Changing a nanobody against YneA

The target is the cell division suppressor protein YneA from Bacillus velezensis.

Target sequence: MAKESIIFVGLFTAILSAAILLVSCAGNDQSLSQYVKIKVQDGDTLWSLADHVAEKKHINKEDFIEWVTENNHLQTADIKPGDELILPVKKKHPAVYQLAIVN

Starting nanobody: QWQLVESGGGLVQAGGSLRLSCTASGFTSILKLMGWYRQTAGNEREWVAFIMRGGFADYADSVEGRFTISRDNAKNTVYLQMNSLKPEDTAVYYCAAGRTSGPGASSLKYWGQGTPVTVSS

Backbone model:
């Protein structure tokens, strides 16, 4: 196998990995600082959080779940106690929702 | 191929109103997230508002109560109604859109060219 082919594959892989890391690190850092971060409690699911928050804000539940999934980079809908989640709830109004907020 | 085209920018006196529009074309499916950002010279782009396809919307604190975002899913168009404008609102306003693919910055991958807004005192 030619040395140039091995070098090219190695360089391509490194560039691709760096690009993936840059995209991941660059995440959605716009405006997320205005939203609360919670710690998932025993019994919490994305659906129970959606029901609680969406009812009080009259938000579409599917939009809520989609927002949380995308902005927390969740691969599945399953969340575990102790996980930290950013919710579309402004820091100015967190007490109304009785959430387990993390600073 | 795909396009996001902003319109409605211009010059307005403080206290006035403008309505921005952004029409998306060339996308194969509805854009799940659309929004507006703004930028002044020498500064980073600042988030203004977003709206999701089901109607969930939110705003930066600096514009809440004065700006209203809406969308017409049939026309793939998002609107920003800007009321009670202040000189601090002077910026280039960018339409942005995204889909739910991949992790990281996938939320807002598509950007328009921008429409300038100037608010004179």
């Amino acid at each position: 196998m030619a040395k140039e082919s091995i070098i090219f594959v190695g360089l391509f892989t490194a560039i691709l990995s760096a690009a993936i890391l840059l995209v991941s690190c660059a995440g959605n850092d716009q405006s997320l600082s205005q939203y609360v971060k919670i710690k998932v409690q025993d019994g919490d699911t994305l659906w129970s959080l959606a029901d609680h928050v969406a009812e009080k804000k009259h938000i579409n539940k599917e939009d809520f779940i989609e927002w949380v999934t995308e902005n927390n980079h969740l691969q599945t809908a399953d969340i575990k106690p102790g996980d930290e989640l950013i919710l579309p709830v402004k820091k100015k109004h967190p007490a109304v929702y009785q959430l387990a907020i993390v600073n | 191929q795909w396009q996001l085209v902003e319109s409605g920018g211009g010059l307005v006196q403080a206290g006035g109103s403008l309505r921005l529009s952004c029409t998306a074309s060339g996308f194969t499916s509805i854009l799940k997230l659309m929004g507006w950002y703004r930028q002044t010279a020498g500064n980073e782009r600042e988030w203004v508002a977003f709206i999701m396809r089901g109607g969930f919307a939110d705003y930066a604190d600096s514009v809440e109560g004065r700006f209203t975002i809406s969308r017409d899913n049939a026309k793939n168009t998002v609107y920003l109604q800007m009321n009670s404008l202040k000189p601090e609102d002077t910026a280039v306003y960018y339409c942005a859109a995204g889909r739910t693919s991949g992790p990281g910055a996938s939320s807002l991958k598509y950007w328009g060219q921008g429409t300038p807004v100037t608010v004179s005192s």

Every structure and shift in binding described here is a computer prediction, not a laboratory measurement.

The first mutant is G55F in the nanobody's CDR2 loop (numbering runs sequentially along each chain), and the modelled interaction gets much weaker. Gly55 hydrogen-bonds through its backbone to the target's Asp63, while the phenylalanine version finds no reliable binding position. The ring may disturb this turn, but there are no new contacts to confirm that. Glycine stays.

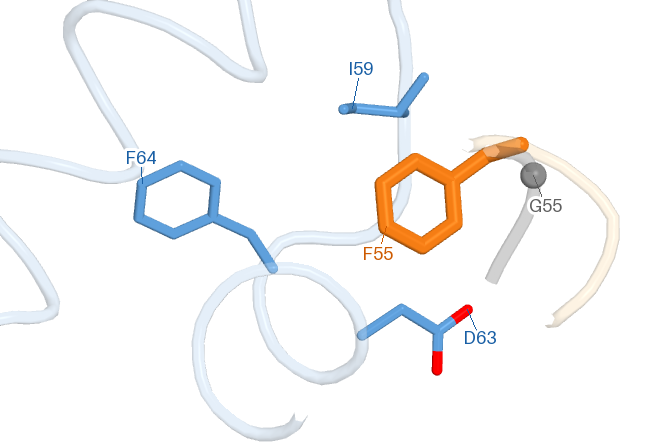
G55F beside target Ile59, Asp63 and Phe64, with the old binder laid onto the new pose, the old side chain gray, the new one orange and target residues blue. Only one of the repeated predictions is pictured each time, with dashes for its possible hydrogen bonds; only those that persist from model to model count as bonds in the text.

L31I, in CDR1, leaves the modelled interaction about the same. Neither side chain touches the target steadily. The nanobody shifts, gaining hydrogen bonds to target Glu66 and Glu70 but losing framework contacts, including a salt bridge to target Lys90. The change is not kept.

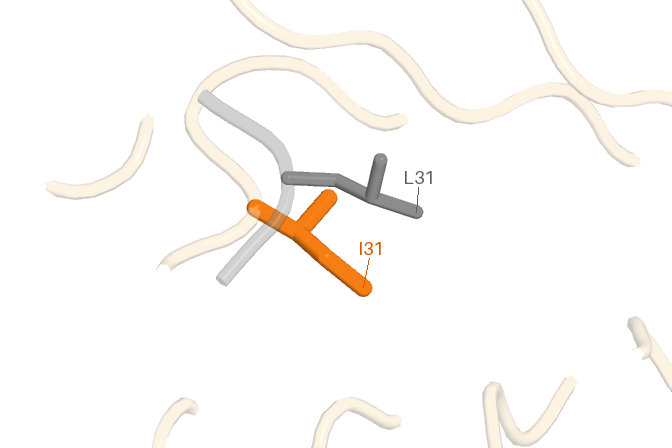
L31I, with no target residue near enough to draw.

With K32R/M52V, the modelled interaction becomes far weaker. The nanobody's Lys32, in CDR1, forms a salt bridge with target Glu66, and its Met52, in CDR2, lies against target Asp63, Glu66 and Trp67. Arginine keeps the charge in a different shape, while valine is shorter than methionine and branched. The mutant has no dependable pose, and either change could be responsible. Both are dropped.

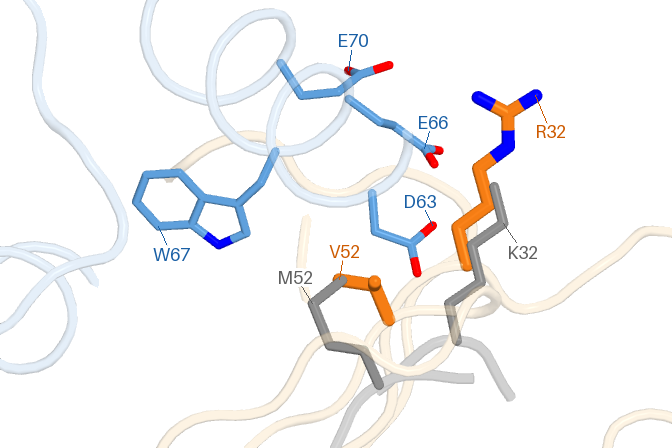
K32R/M52V with target Asp63, Glu66, Trp67 and Glu70.

A105L, in CDR3, makes little difference to predicted binding. Ala105 rests against target Gly27, whereas leucine only grazes target Asp29. The larger hydrophobic side chain seems to find little to bury itself against, and the working design keeps alanine.

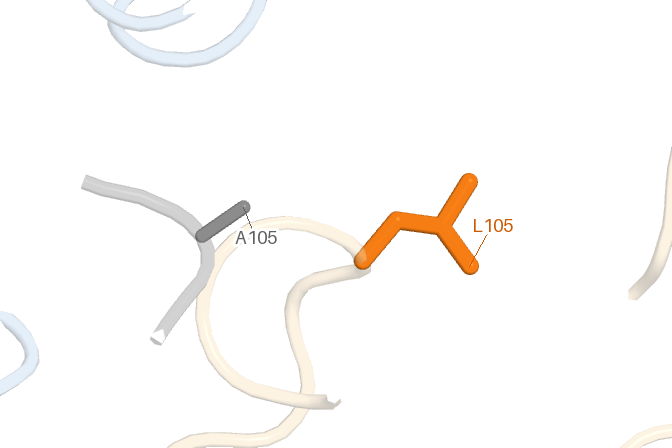
A105L, with the old binder laid onto the new pose and no target residue close enough to show.

F56E weakens the modelled interaction sharply and is discarded. Phe56, in CDR2, sits against target Ile59, Asp63, Trp67 and Pro88, and its backbone hydrogen-bonds to that aspartate. With glutamate, no convincing pose emerges. A negative charge probably suits neither the largely hydrophobic patch nor the acidic Asp63 within it.

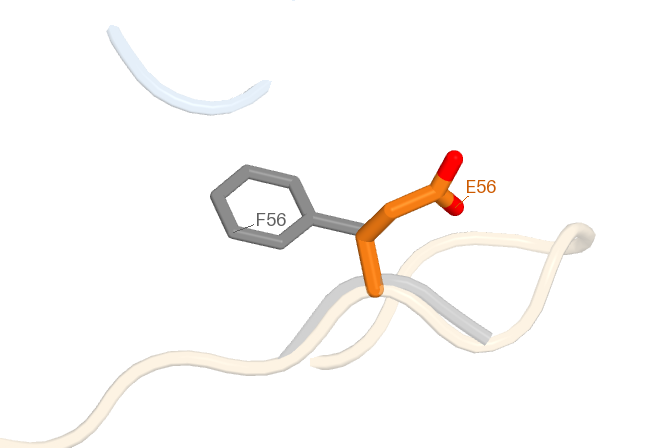
F56E, with the old binder laid onto the new pose and no target residue within drawing range.

Next comes M52L, and the modelled interaction gets much weaker. The fit of Met52 against target Asp63, Glu66 and Trp67 gives way to an uncertain placement of the whole nanobody. Leucine is also hydrophobic, so in this design the difference may lie in methionine's reach or flexibility. The working design is unchanged.

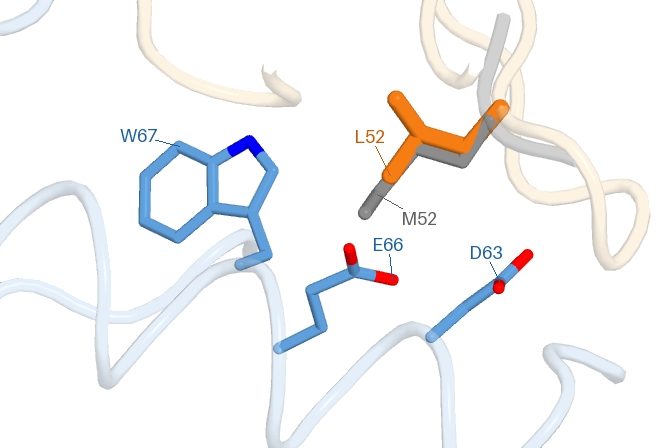
M52L with target Asp63, Glu66 and Trp67.

M52N/L108T makes the modelled interaction far weaker too. Asparagine puts a short polar group where methionine meets the target's Trp67, while the nanobody's Leu108, in CDR3, has no stable target contact to lose. That points toward position 52, but without a trustworthy pose, an effect of Thr108 on the loop cannot be excluded. Neither is kept.

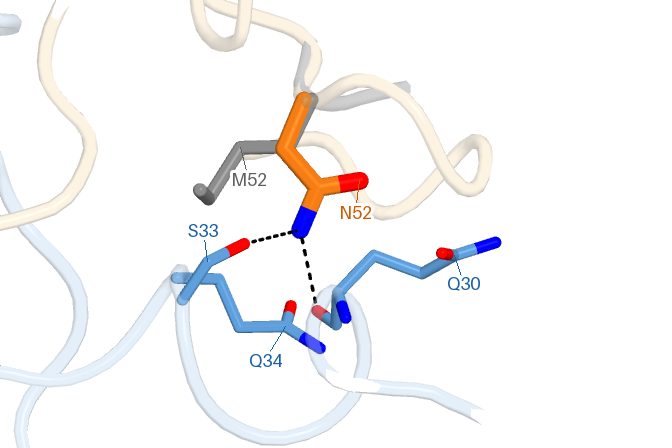
M52N with target Gln30, Ser33 and Gln34, the old binder laid onto the new pose.

For G55H/T100H, the modelled interaction holds roughly steady. His55 keeps the backbone hydrogen bond to target Asp63, so this position does not strictly require glycine. In CDR3, Thr100 leans on target Glu70, whereas His100 touches and hydrogen-bonds to target Glu66. The pose shifts, adding framework hydrogen bonds but breaking the salt bridge from nanobody Asp61 to target Lys92. The pair is set aside.

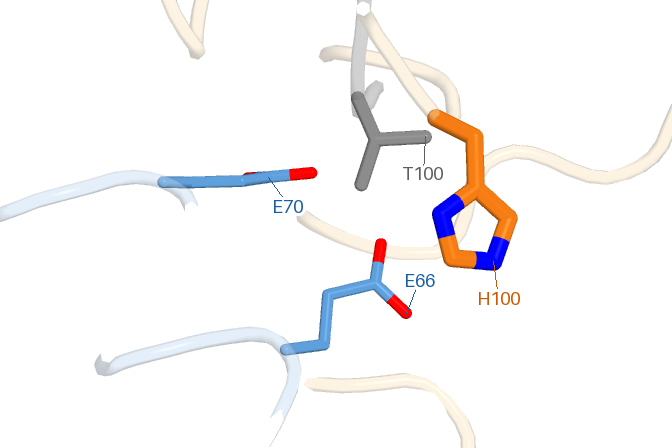
T100H with target Glu66 and Glu70.

With M52L/P103I, the modelled interaction gets much stronger. Pro103, in CDR3, has no lasting target contact, but Ile103 nestles against target Gln30, Leu32 and Tyr35. Its backbone also hydrogen-bonds to target Asn71, as does that of nanobody Ser101. Isoleucine offers a branched hydrophobic surface and releases proline's constraint on the backbone, both of which may help. Leu52 still touches target Asp63 and Trp67, though no longer Glu66. Since M52L alone is strongly unfavorable, P103I makes the difference when leucine is present. Both changes enter the working design.

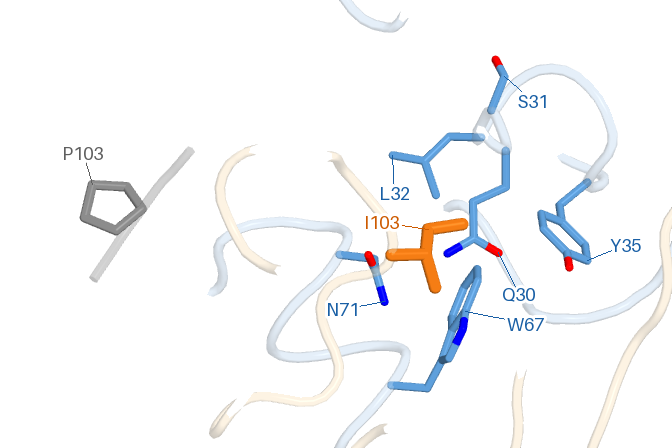
P103I with target Gln30, Ser31, Leu32, Tyr35, Trp67 and Asn71, the old binder laid onto the new pose.

S101A/G102N, in the same loop, strengthens the modelled interaction further. Ala101 retains serine's contact with target Glu66 and backbone hydrogen bond to Asn71, and adds a backbone bond to Glu70. Where Gly102 only brushes the target, Asn102 hydrogen-bonds to Glu70's backbone. Nanobody Lys32 also gains a salt bridge to that glutamate. The loop seems better anchored to the end of this target helix, though neither change can be credited alone. Both carry forward.

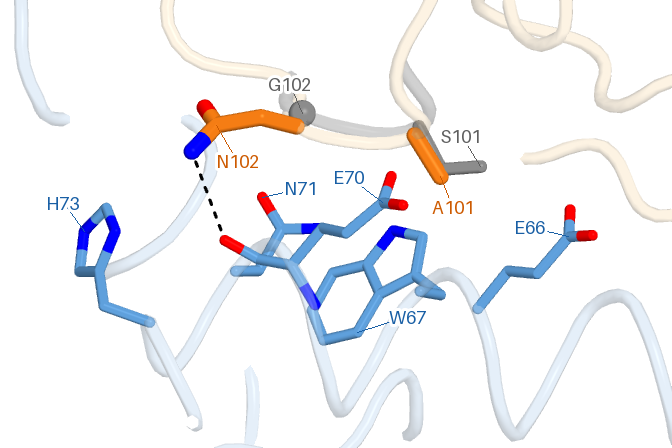
S101A/G102N with target Glu66, Trp67, Glu70, Asn71 and His73.

Predicted binding is essentially unchanged by T100S/S107A, both in CDR3. Lacking threonine's methyl group, Ser100 makes only glancing contact with target Glu70, and nanobody position 107 has no consistent partner before or after. Salt bridges to target Glu62 and Lys92 appear elsewhere without a net benefit, and the working design stays as it is.

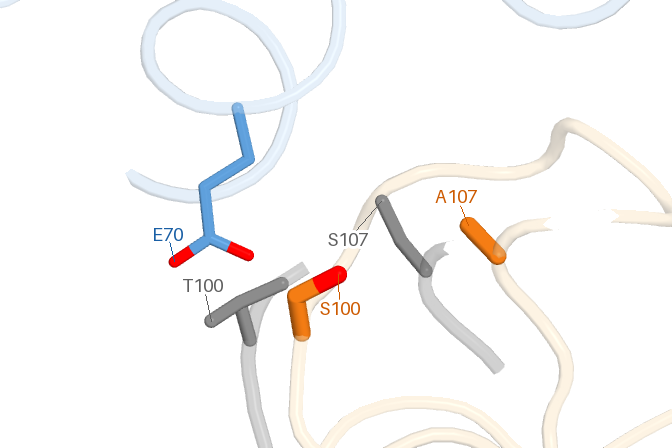
T100S/S107A with target Glu70.

L33Q, in CDR1, gives a stronger modelled interaction. Leu33 makes no steady target contact and Gln33 only skims target Gln30, so the direct contacts explain little. The gain may come through the framework, where nanobody Tyr37 now touches and hydrogen-bonds to target Asp29, and nanobody Trp47 forms a backbone-to-backbone hydrogen bond with target Asn28. Some contact with target Glu66 and Trp67 is lost in exchange. Gln33 joins the working design.

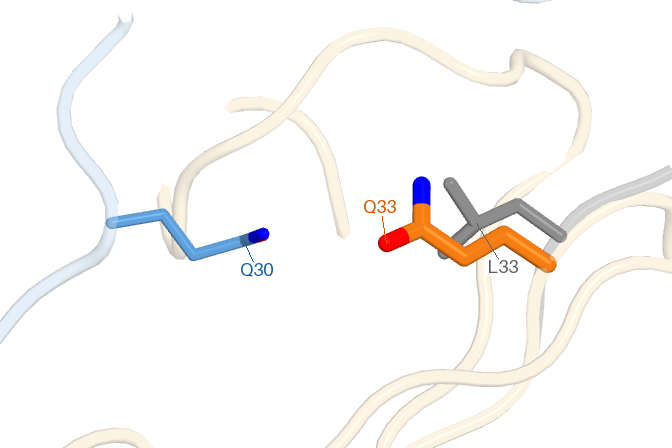
L33Q with target Gln30.

G54Y leaves the modelled interaction about where it was. Tyr54 preserves glycine's backbone hydrogen bond from CDR2 to target Asp63 and spreads across target Asn60, Glu62 and Asp63. These polar and acidic neighbors may offer an aromatic ring little reward. The change is not adopted.

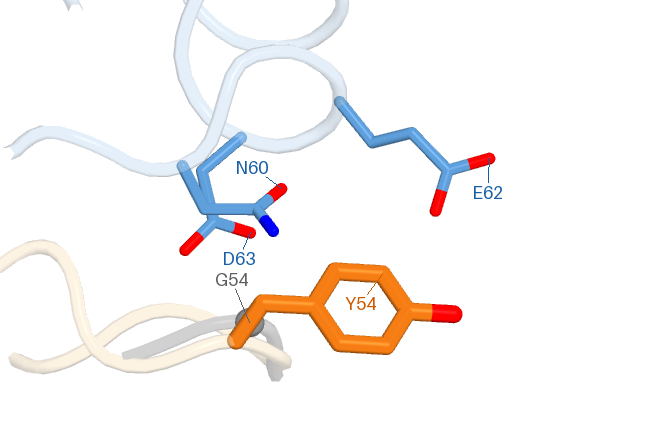
G54Y with target Asn60, Glu62 and Asp63.

With I103H/A105K in CDR3, the modelled interaction gets weaker. In the working design, Ile103 fits against target Gln30, Ser31, Leu32 and Trp67. Histidine keeps the backbone bond to target Asn71 and adds hydrogen bonds to Gln34 and the Ser31 backbone, but loses touch with Gln30 and Trp67. Lys105 lacks alanine's backbone bond to target Asp29, and nanobody Tyr37 also lets go of that aspartate. The new polar contacts apparently fail to repay these losses, although each change's share is unknown. Both are dropped.

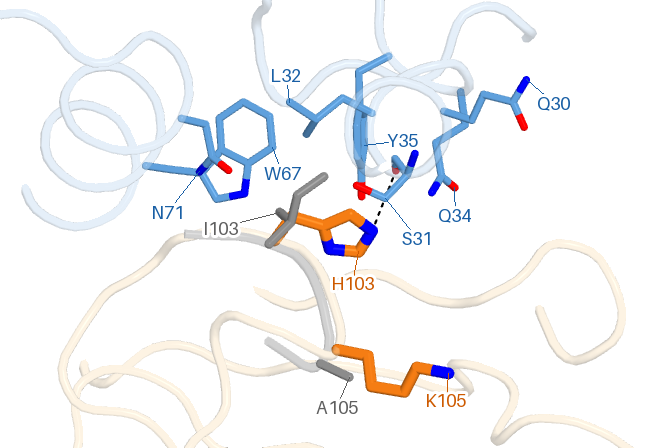
I103H/A105K with target Gln30, Ser31, Leu32, Gln34, Tyr35, Trp67 and Asn71.

F56I has no clear effect on the modelled interaction. Isoleucine keeps the contacts with target Ile59 and Asp63, including the backbone hydrogen bond, and trades target Pro88 for Phe64. Set beside the earlier F56E, this suggests that hydrophobic character matters more here than an aromatic ring. Phe56 remains.

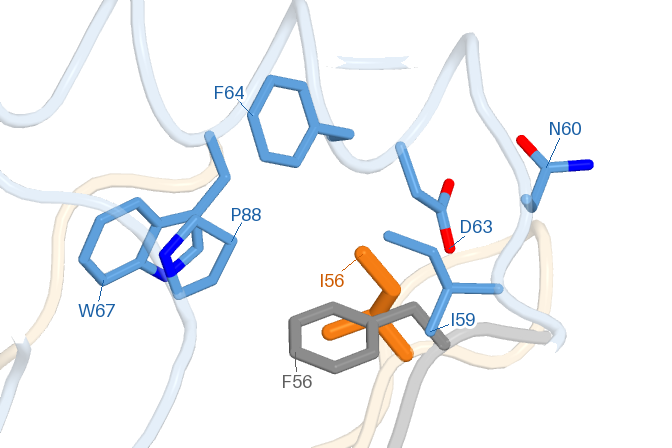
F56I with target Ile59, Asn60, Asp63, Phe64, Trp67 and Pro88.

The best design overall carries L33Q/M52L/S101A/G102N/P103I. Its interface is confidently modelled, and its predicted binding is much stronger than the starting nanobody's.

Final sequence: QWQLVESGGGLVQAGGSLRLSCTASGFTSILKQMGWYRQTAGNEREWVAFILRGGFADYADSVEGRFTISRDNAKNTVYLQMNSLKPEDTAVYYCAAGRTANIGASSLKYWGQGTPVTVSS

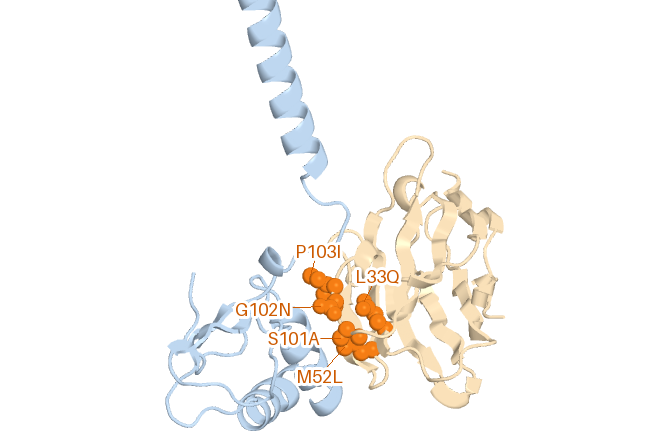
The whole final complex, with the target pale blue, the nanobody pale orange and side chains that differ from the start as orange spheres.

Against YneA, the predictions favor a binder that follows the target helix from Asp63 to Asn71, with backbone hydrogen bonds at both ends and hydrophobic side chains around Trp67. Nanobody positions 54 to 56 bond to target Asp63, while 101 and 103 bond to target Asn71. The favored nanobody side chains are isoleucine at 103, reaching target Leu32 and Trp67, the pairing of Ala101 with Asn102, and a hydrophobic residue at 56, either phenylalanine or isoleucine.

Around that center, the predictions favor complementary charges and polar partners. Nanobody Lys32 and Arg53 meet target Glu70 and Glu66, and nanobody Asp58 and Asp61 meet target Lys90 and Lys92. Glutamine is preferred to leucine at nanobody position 33, perhaps indirectly, with Tyr37, Trp47 and Ala105 holding the target's loop at Asn28 and Asp29.

In the nanobody, the predictions argue against glutamate at 56, phenylalanine at 55, and His103 combined with Lys105. Position 52 calls for care, since every mutant replacing its methionine fares badly except the one pairing leucine with Ile103. Extra bulk alone, as with Tyr54 or Leu105, brings no predicted gain.